How can a small helical protein cover a surface where greasy aromatic rings lie among acids and amides? The rings call for nonpolar cover, while polar groups shut away from water need new hydrogen-bond partners. That is the problem posed by this site, made largely of β-strands, on Immunity protein 53 from Bacteroidota.

Target sequence: MMESTINIEWFKNEFSSKLSGYELEYKFFNEGDFGSLNQIEFNSKKRGGNIDFWGLGWTGIFVWDYETEEQLLNVLLEPHQEKEKEQAFKKLEELL

The starting design, an 81-residue minibinder: RKKLYLNQLKVAIENTEQMLKDINAKKDKSPLDKRIKKRGEELLADLQKSYELLKKNEGDYGVIMYYLSKAQLIVYRWNHQ

Computed backbone of the complex, before any changes:
């Protein structure tokens, strides 16, 4: 099975421009039980969240509404869930 | 923002504590169980520290996000092993 194409490099090249209304911070955390973590924190006045690309292929997407204090998106996807990862980023795009 | 993260930290602490309780209740712990227990104990300490700091208007939201992300993943792995 080929590795996931939805990763930190894909995000930088293909998705990050869709977050033009947000302040982005790219963070890196060293190896642990799940590999390294490339985390993108994004924030605006109204919403914020993070996108997690774990070194072992897990993907997390978390979106919060600061005005309502609600979690708008909270997904954790296994390394092989390529279709679900595509759908999760489409959902993220809809929330932006 | 503070209220949201305090609530999320509280939930993560509770979930991690429940996981550790369940691991401790097993009669025969596998090497994986022991590793998850160690990681969970370290995580619980980090979550509790973050909670106390945030109550004092201290701490770093980015670090809190990291610990919350880690907690979700560890508990998910435990529940789906």
């Amino acid at each position: 099975m080929m590795e996931s194409t939805i990763n930190i490099e894909w995000f930088k090249n293909e998705f990050s421009s869709k977050l033009s209304g947000y302040e982005l911070e790219y963070k890196f955390f060293n190896e642990g039980d799940f590999g390294s973590l490339n985390q993108i924190e994004f924030n605006s006045k109204k919403r914020g969240g993070n996108i997690d690309f774990w070194g072992l292929g897990w993907t997390g997407i978390f979106v919060w509404d600061y005005e309502t204090e609600e979690q708008l998106l909270n997904v954790l996807l296994e390394p092989h869930q390529e279709k679900e990862k595509e759908q999760a980023f489409k959902k993220l795009e809809e929330l932006l | 923002r503070k209220k949201l993260y305090l609530n999320q930290l509280k939930v993560a602490i509770e979930n991690t504590e429940q996981m550790l309780k369940d691991i401790n209740a097993k009669k025969d712990k596998s090497p994986l169980d022991k590793r998850i227990k160690k990681r969970g104990e370290e995580l619980l300490a980090d979550l509790q520290k973050s909670y106390e700091l945030l109550k004092k208007n201290e701490g770093d939201y980015g670090v809190i996000m990291y610990y919350l992300s880690k907690a979700q993943l560890i508990v998910y792995r435990w529940n789906h092993q």

The binder lays helix 3 across the strands, with further contacts from helices 1 and 2 and its first residue. Each variant is compared with the reference, the best design so far, which at first is the starting design. All structures and binding effects here are computed, not measured.

## Variant 1: R1Y

Is R1Y predicted to raise binding? It isn't; modelled binding falls. Arg1, in the loop that begins the binder, rests against the target's Tyr66. A tyrosine might seem a natural partner for that ring, but the variant cannot be placed reliably on the target, so its contacts offer no explanation. Arg1 stays.

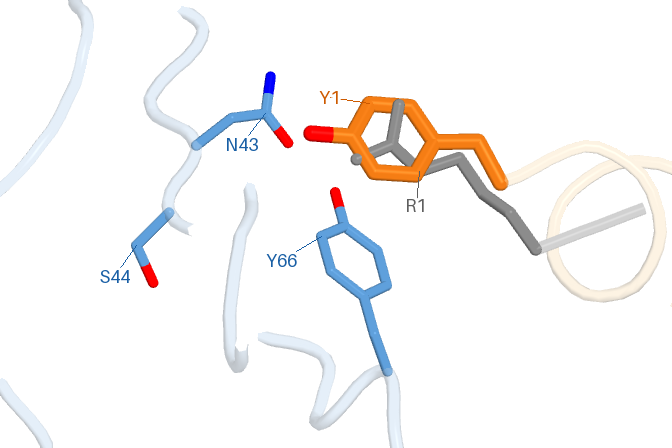
R1Y, with the old side chain in gray, the new one in orange, and target residues Asn43, Ser44 and Tyr66 in blue. The close-ups each come from a single predicted structure, whose polar contacts are dashed; only those that persist from model to model count as bonds in the text.

## Variant 2: L73V and R77N

Should we expect L73V with R77N to leave binding intact, or change it? In the prediction, they leave it about the same. On helix 3, Leu73 touches the target's Phe34, Trp54, Trp58 and Leu76, while the binder's Arg77 lies against Phe34 and Trp58. Both shorter replacements lose Trp58 but keep their other partners. The binder's Tyr66 gains contact with the target's Trp54, which may offset the loss. The reference is unchanged.

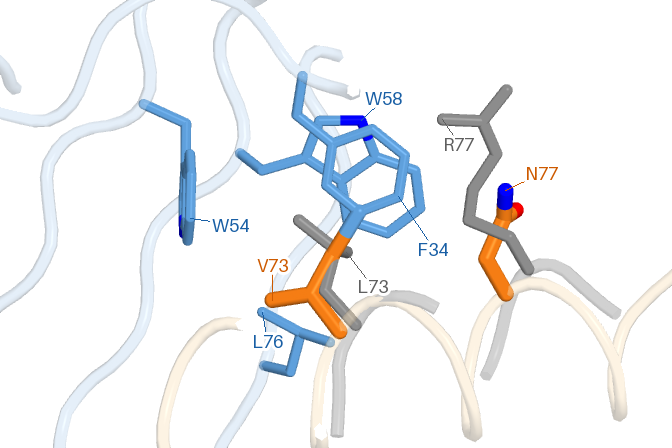
L73V and R77N beside target residues Phe34, Trp54, Trp58 and Leu76.

## Variant 3: Y66I and K70D

Could Y66I with K70D cost the binder some of its grip? Yes, the predicted grip loosens. In the reference, Tyr66 on helix 3 covers the target's Phe29 and Leu37, and the binder's Lys70 only grazes the target's Trp54. The variant has no dependable pose. Losing the ring or bringing an acid near the target's Asp33 might be responsible, and neither substitution is kept.

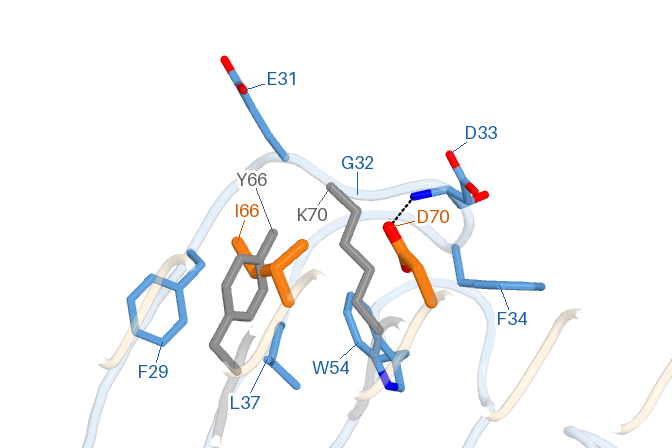
Y66I and K70D with target residues including Phe29, Asp33, Leu37 and Trp54.

## Variant 4: G62Y and S69H

Can you say whether G62Y with S69H raises binding? It doesn't; the pair lowers predicted binding and is set aside. On helix 3, Gly62 hardly reaches the target's Lys27, Gln39 and Glu41, while Ser69 of the same helix hydrogen-bonds to the target's Asn50 and Asp52. Large rings may crowd the helix away from the strands, though the modelled complex is too uncertain to show it.

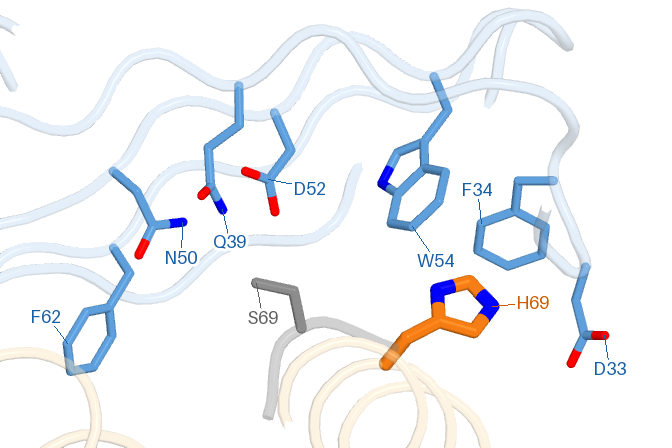
S69H among target residues including Gln39, Asn50, Asp52 and Trp54.

## Variant 5: Q72R and L73A

Should we expect binding to survive Q72R with L73A unchanged? No, it is predicted to change for the worse. Gln72 on helix 3 touches the target's Phe62 and hydrogen-bonds to its Asn74. Next door, the binder's Leu73 occupies a largely aromatic patch that alanine probably underfills. Without a trustworthy pose or separate substitutions, the cause stays open. The reference stands.

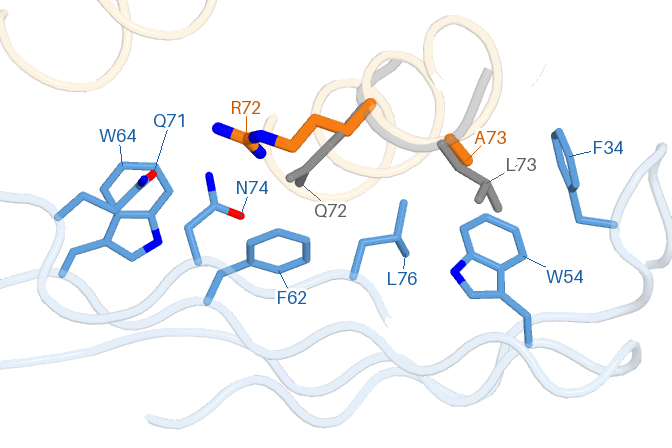
Q72R and L73A laid onto the earlier design's pose, near target residues Phe34, Trp54, Phe62, Asn74 and Leu76.

## Variant 6: Y66K and S69A

Could Y66K with S69A weaken the binder's hold? Yes, the computed hold weakens, so both are dropped. Helix 3 gives up the ring that covers the target's Phe29 and Leu37, along with the hydroxyl that bonds to the target's Asn50 and Asp52. Either loss could matter, but where the new side chains settle is unresolved.

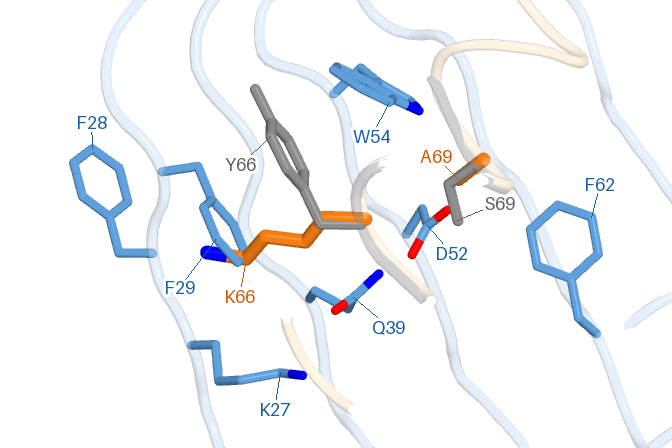
S69A and Y66K laid onto the earlier design's pose, near target residues Phe29, Gln39, Asp52 and Trp54.

## Variant 7: R1Y and L4I

Does R1Y raise binding when joined by L4I? It doesn't; predicted binding falls, and neither is kept. The binder's Arg1 and Leu4 lie against the target's Tyr66 and Trp64, respectively, and no clear pose emerges once they are replaced. Since R1Y is unfavorable alone, this tells us little about isoleucine on helix 1 beyond its failure to rescue the design.

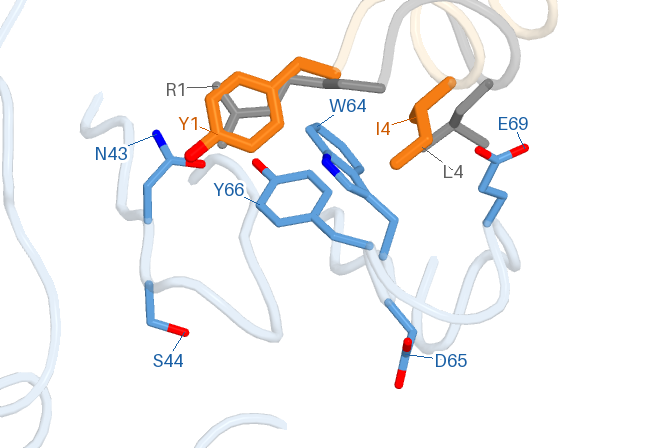
R1Y and L4I with target residues including Trp64, Tyr66 and Glu69.

## Variant 8: Q8R

Should we expect Q8R to leave binding intact, or change it? It changes predicted binding greatly, for the better. Gln8 on helix 1 rests on the target's Trp64. The longer arginine reaches the target's Phe62 and hydrogen-bonds to its Asn50, which loses its bond to the binder's Ser69. Arginine probably suits this mixed spot because it offers both a surface to lay against a ring and hydrogen-bond donors at its tip. This variant becomes the reference.

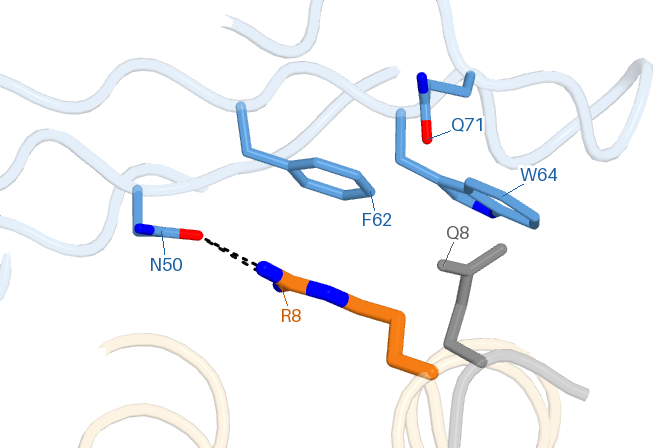
Q8R beside target residues Asn50, Phe62, Trp64 and Gln71.

## Variant 9: R35K and L73W

Could R35K with L73W cost the binder some grip? Yes, the predicted grip loosens sharply. Arg35 on helix 2 has no steady target contact in the reference, whereas the binder's Leu73 nestles among the target's Phe34, Trp54, Trp58 and Leu76. An oversized tryptophan is therefore the likelier cause, although no reliable pose confirms it. Both substitutions are discarded.

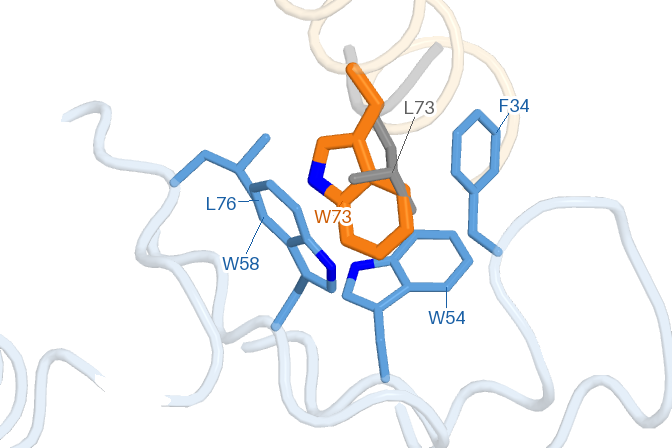
L73W among target residues Phe34, Trp54, Trp58 and Leu76.

## Variant 10: Y76R

Is Y76R expected to raise binding? It isn't; computed binding drops. Tyr76 on helix 3 lies against the target's Trp58, Leu76 and Glu78 and hydrogen-bonds to that glutamate. Arginine still touches Trp58 and Leu76, bonds to the leucine's backbone and forms a salt bridge with Glu78. These attractive contacts do not explain the decline; perhaps a rigid ring covers the surface better than a flexible chain. Tyrosine stays.

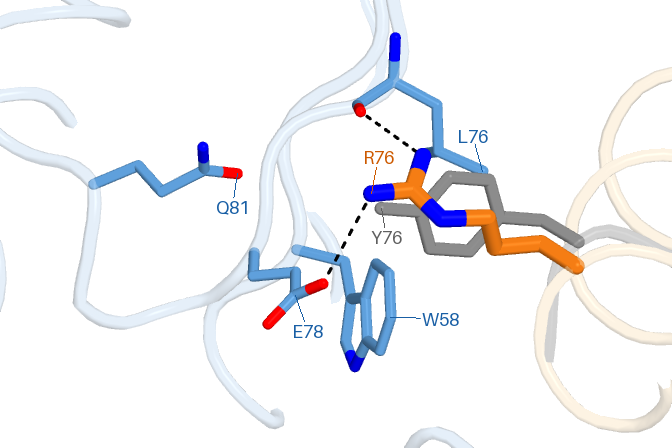
Y76R beside target residues Trp58, Leu76, Glu78 and Gln81.

## Variant 11: Y5H and Q72K

Should Y5H with Q72K leave binding as it is, or shift it? They shift predicted binding for the better. On helix 1, Tyr5 only brushes the target's Glu41, whereas histidine settles against the target's Trp64. On helix 3, Lys72 keeps glutamine's hydrogen bond to the target's Asn74 and contact with its Leu76, and adds a bond to the backbone of its Val75.

The binder's Leu4 and Met65 lose touch with the target's Tyr66 and Asn50, respectively. The new ring contact, the lysine's longer reach or both may outweigh those losses. The pair joins Q8R in the reference.

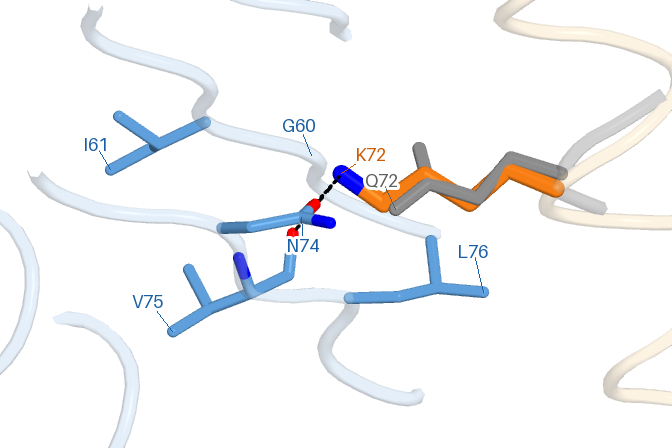
Q72K with target residues including Asn74, Val75 and Leu76.

## Variant 12: R8G

Could R8G loosen the binder's grip? Yes, the modelled grip slackens. In the current reference, Arg8 bonds to the target's Asn50 and lies against its Phe62 and Trp64; glycine makes no lasting contact. The binder's Leu4 picks up the target's Tyr66, and the binder's Met65 picks up Asn50 and Trp64, apparently without compensating. This single substitution supports the value of the arginine, which stays.

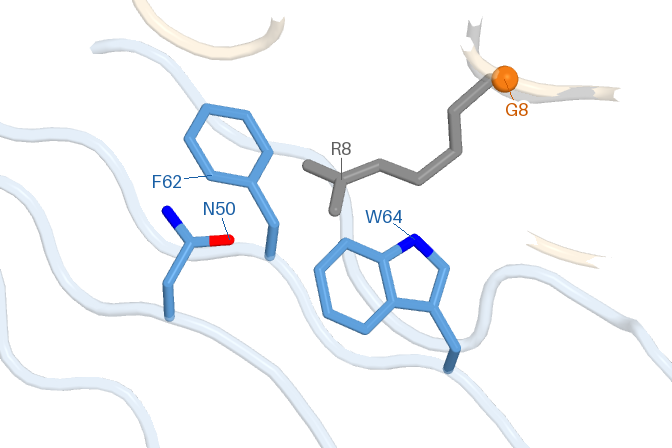
R8G beside target residues Asn50, Phe62 and Trp64.

## Variant 13: R1W and K70Y

Can you say whether R1W with K70Y raises binding? It doesn't; the pair lowers predicted binding. The binder's Trp1 still touches the target's Tyr66 but lacks arginine's salt bridge to the target's Glu41. On helix 3, where Lys70 merely skims the target's Trp54, tyrosine meets both that ring and the target's Phe34 and bonds to its Asp33. The binder's Tyr66 also reaches Trp54. The lost charge pair may outweigh all this added packing, though the effects are not separated. Neither substitution is kept.

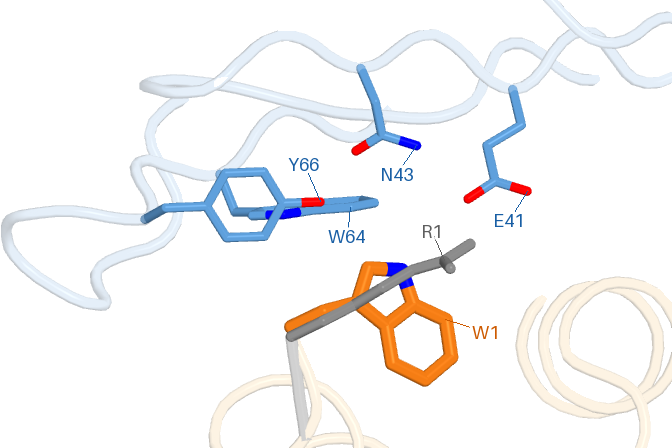
R1W beside target residues Glu41, Asn43, Trp64 and Tyr66.

## Variant 14: R1S and R8H

Should we expect R1S with R8H to preserve binding, or change it? They change it, much for the worse in the prediction. The binder loses the arginine that pairs with the target's Glu41 and the one that bonds to the target's Asn50. The shorter, largely uncharged replacements probably cannot fill those roles, though their placement is uncertain. Both arginines remain.

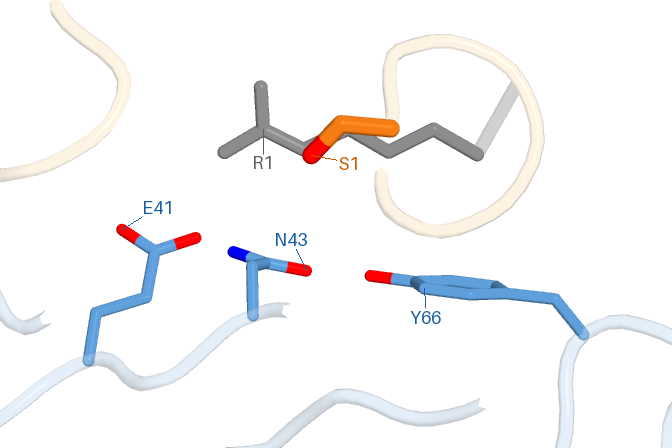
R1S beside target residues Glu41, Asn43 and Tyr66.

## Variant 15: R8A and S69A

Could R8A with S69A cost the binder some of its hold? Yes, the predicted hold weakens. The binder's Ala8 keeps none of arginine's contacts. Its Ala69 touches the target's Trp54 but cannot make serine's hydrogen bonds to the target's Gln39 and Asp52. Elsewhere, the binder's Leu4 gains the target's Tyr66 and Glu69, and the binder's Met65 trades the target's Glu41 for Asn50. Such packing seems a poor exchange for polar bonds, and the reference stands.

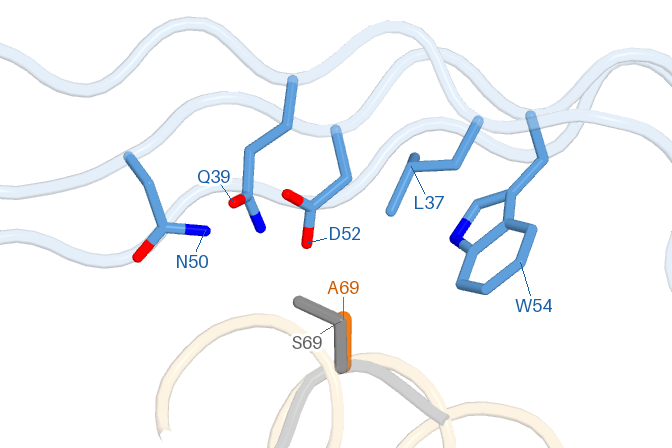
S69A among target residues Leu37, Gln39, Asn50, Asp52 and Trp54.

## Variant 16: L73H and Y76F

Does L73H with Y76F raise binding? It doesn't; computed binding declines. The binder's His73 has the same neighbors as leucine but brings a polar ring into a greasy patch. Its Phe76 keeps the target's Trp58 and Leu76 yet, lacking a hydroxyl, loses the target's Glu78. Among other shifts, the binder's Arg77 parts from Trp58. Either buried polarity or the missing hydrogen bond could be responsible, and both substitutions are dropped.

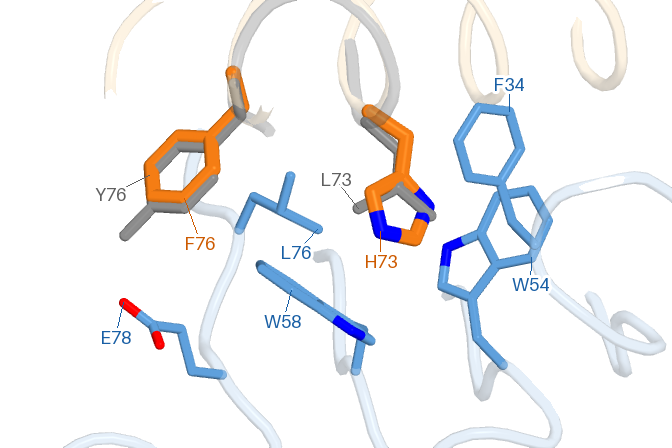
L73H and Y76F with target residues Phe34, Trp54, Trp58, Leu76 and Glu78.

## Variant 17: H5V and R8V

Should H5V with R8V leave binding intact, or alter it? They make predicted binding far worse. On helix 1, Val5 loses histidine's contact with the target's Trp64, while Val8 keeps that ring but loses the target's Asn50 and Phe62. The binder's Ser69 and Lys72 also lose their bonds to the target's Gln39 and Val75, suggesting that the short, branched valines unsettle the wider interface. Gains elsewhere, including a salt bridge from the binder's Asp60 to the target's Lys27, do not appear to compensate. The reference is retained.

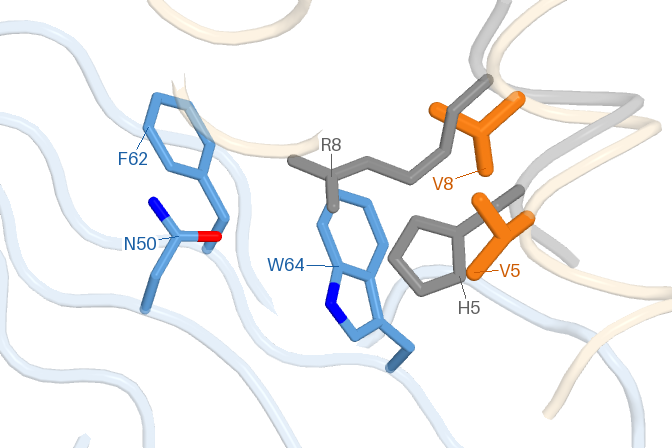
R8V and H5V beside target residues Asn50, Phe62 and Trp64.

## Variant 18: I74Y and R77V

Could I74Y with R77V cost the binder some of its grip? No, the predicted grip tightens. Ile74 on helix 3 touches only the target's Phe34; tyrosine keeps that contact and also lies against the target's Asp33 and hydrogen-bonds to it. The binder's Val77 covers the target's Phe34 and Trp58 as arginine does, but with a compact nonpolar group. The binder's Met65 and Tyr66 also gain the target's Asn50 and Trp54, respectively. Tyrosine plausibly suits a spot where a ring adjoins an acid, but neither substitution is tested alone. Both enter the reference.

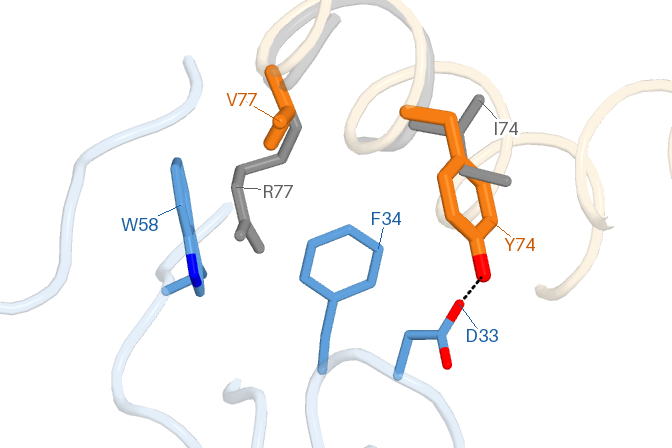
R77V and I74Y beside target residues Asp33, Phe34 and Trp58.

## Variant 19: Y66W and L73W

Is Y66W with L73W predicted to raise binding? It isn't; modelled binding falls steeply. The binder's Trp66 keeps the target's Phe29 and gains its Glu31, but loses its Leu37 and Trp54. The binder's Trp73 retains all of leucine's partners, while its Ser69 meets the target's Trp54 and its Val77 leaves the target's Trp58. Extra bulk may disturb the seating of helix 3. Both variants containing L73W fare far worse, though neither isolates it, and this pair is not kept.

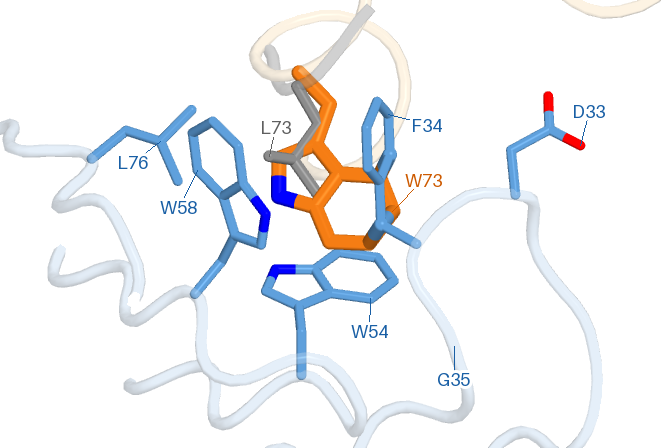
L73W with target residues including Phe34, Trp54, Trp58 and Leu76.

## The resulting design and its target

The best design overall is variant 18, which carries Y5H, Q8R, Q72K, I74Y and R77V. It is predicted to bind far better than the starting design, and its interface is modelled with confidence.

Final sequence: RKKLHLNRLKVAIENTEQMLKDINAKKDKSPLDKRIKKRGEELLADLQKSYELLKKNEGDYGVIMYYLSKAKLYVYVWNHQ

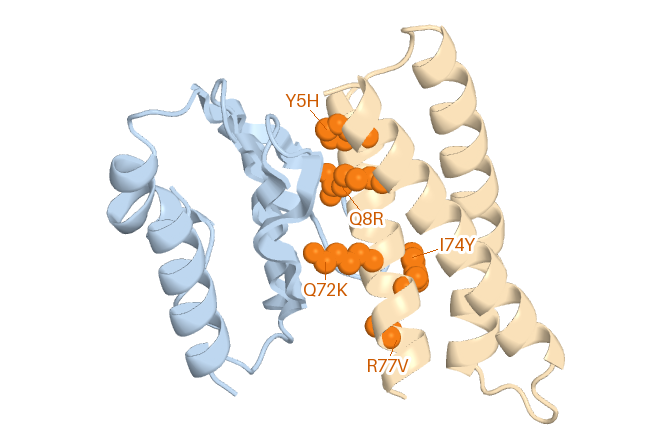
The whole final complex, with the target in pale blue, the binder in pale orange and the side chains that differ from the start as orange spheres.

The predictions favor a binder that covers this target's rings while supplying partners for the polar groups beside them. The clearest preference is for arginine at binder position 8, reaching the target's Asn50 and Phe62. Single substitutions also favor arginine over tyrosine at position 1, near the target's Glu41, and tyrosine over arginine at position 76, against the target's Trp58, Leu76 and Glu78.

The remaining preferences rest on paired substitutions and are less certain. Binder position 73 appears to want a medium-sized aliphatic side chain for the patch around the target's Phe34 and Trp54. The predictions also favor tyrosine at 66 over the target's Phe29 and Leu37, and a small hydrogen-bonding serine at 69 facing its Gln39 and Asp52. The binder's His5 with Lys72, and its Tyr74 with Val77, are favored as pairs that combine ring packing with an added hydrogen bond.

They argue against shortening the binder's Arg8, removing the charge at position 1 or the hydroxyl at 69, and placing a tiny, polar or very bulky residue at 73. They also caution against judging by added contacts alone, since a variant can gain a salt bridge or more packing and still be predicted to bind less well.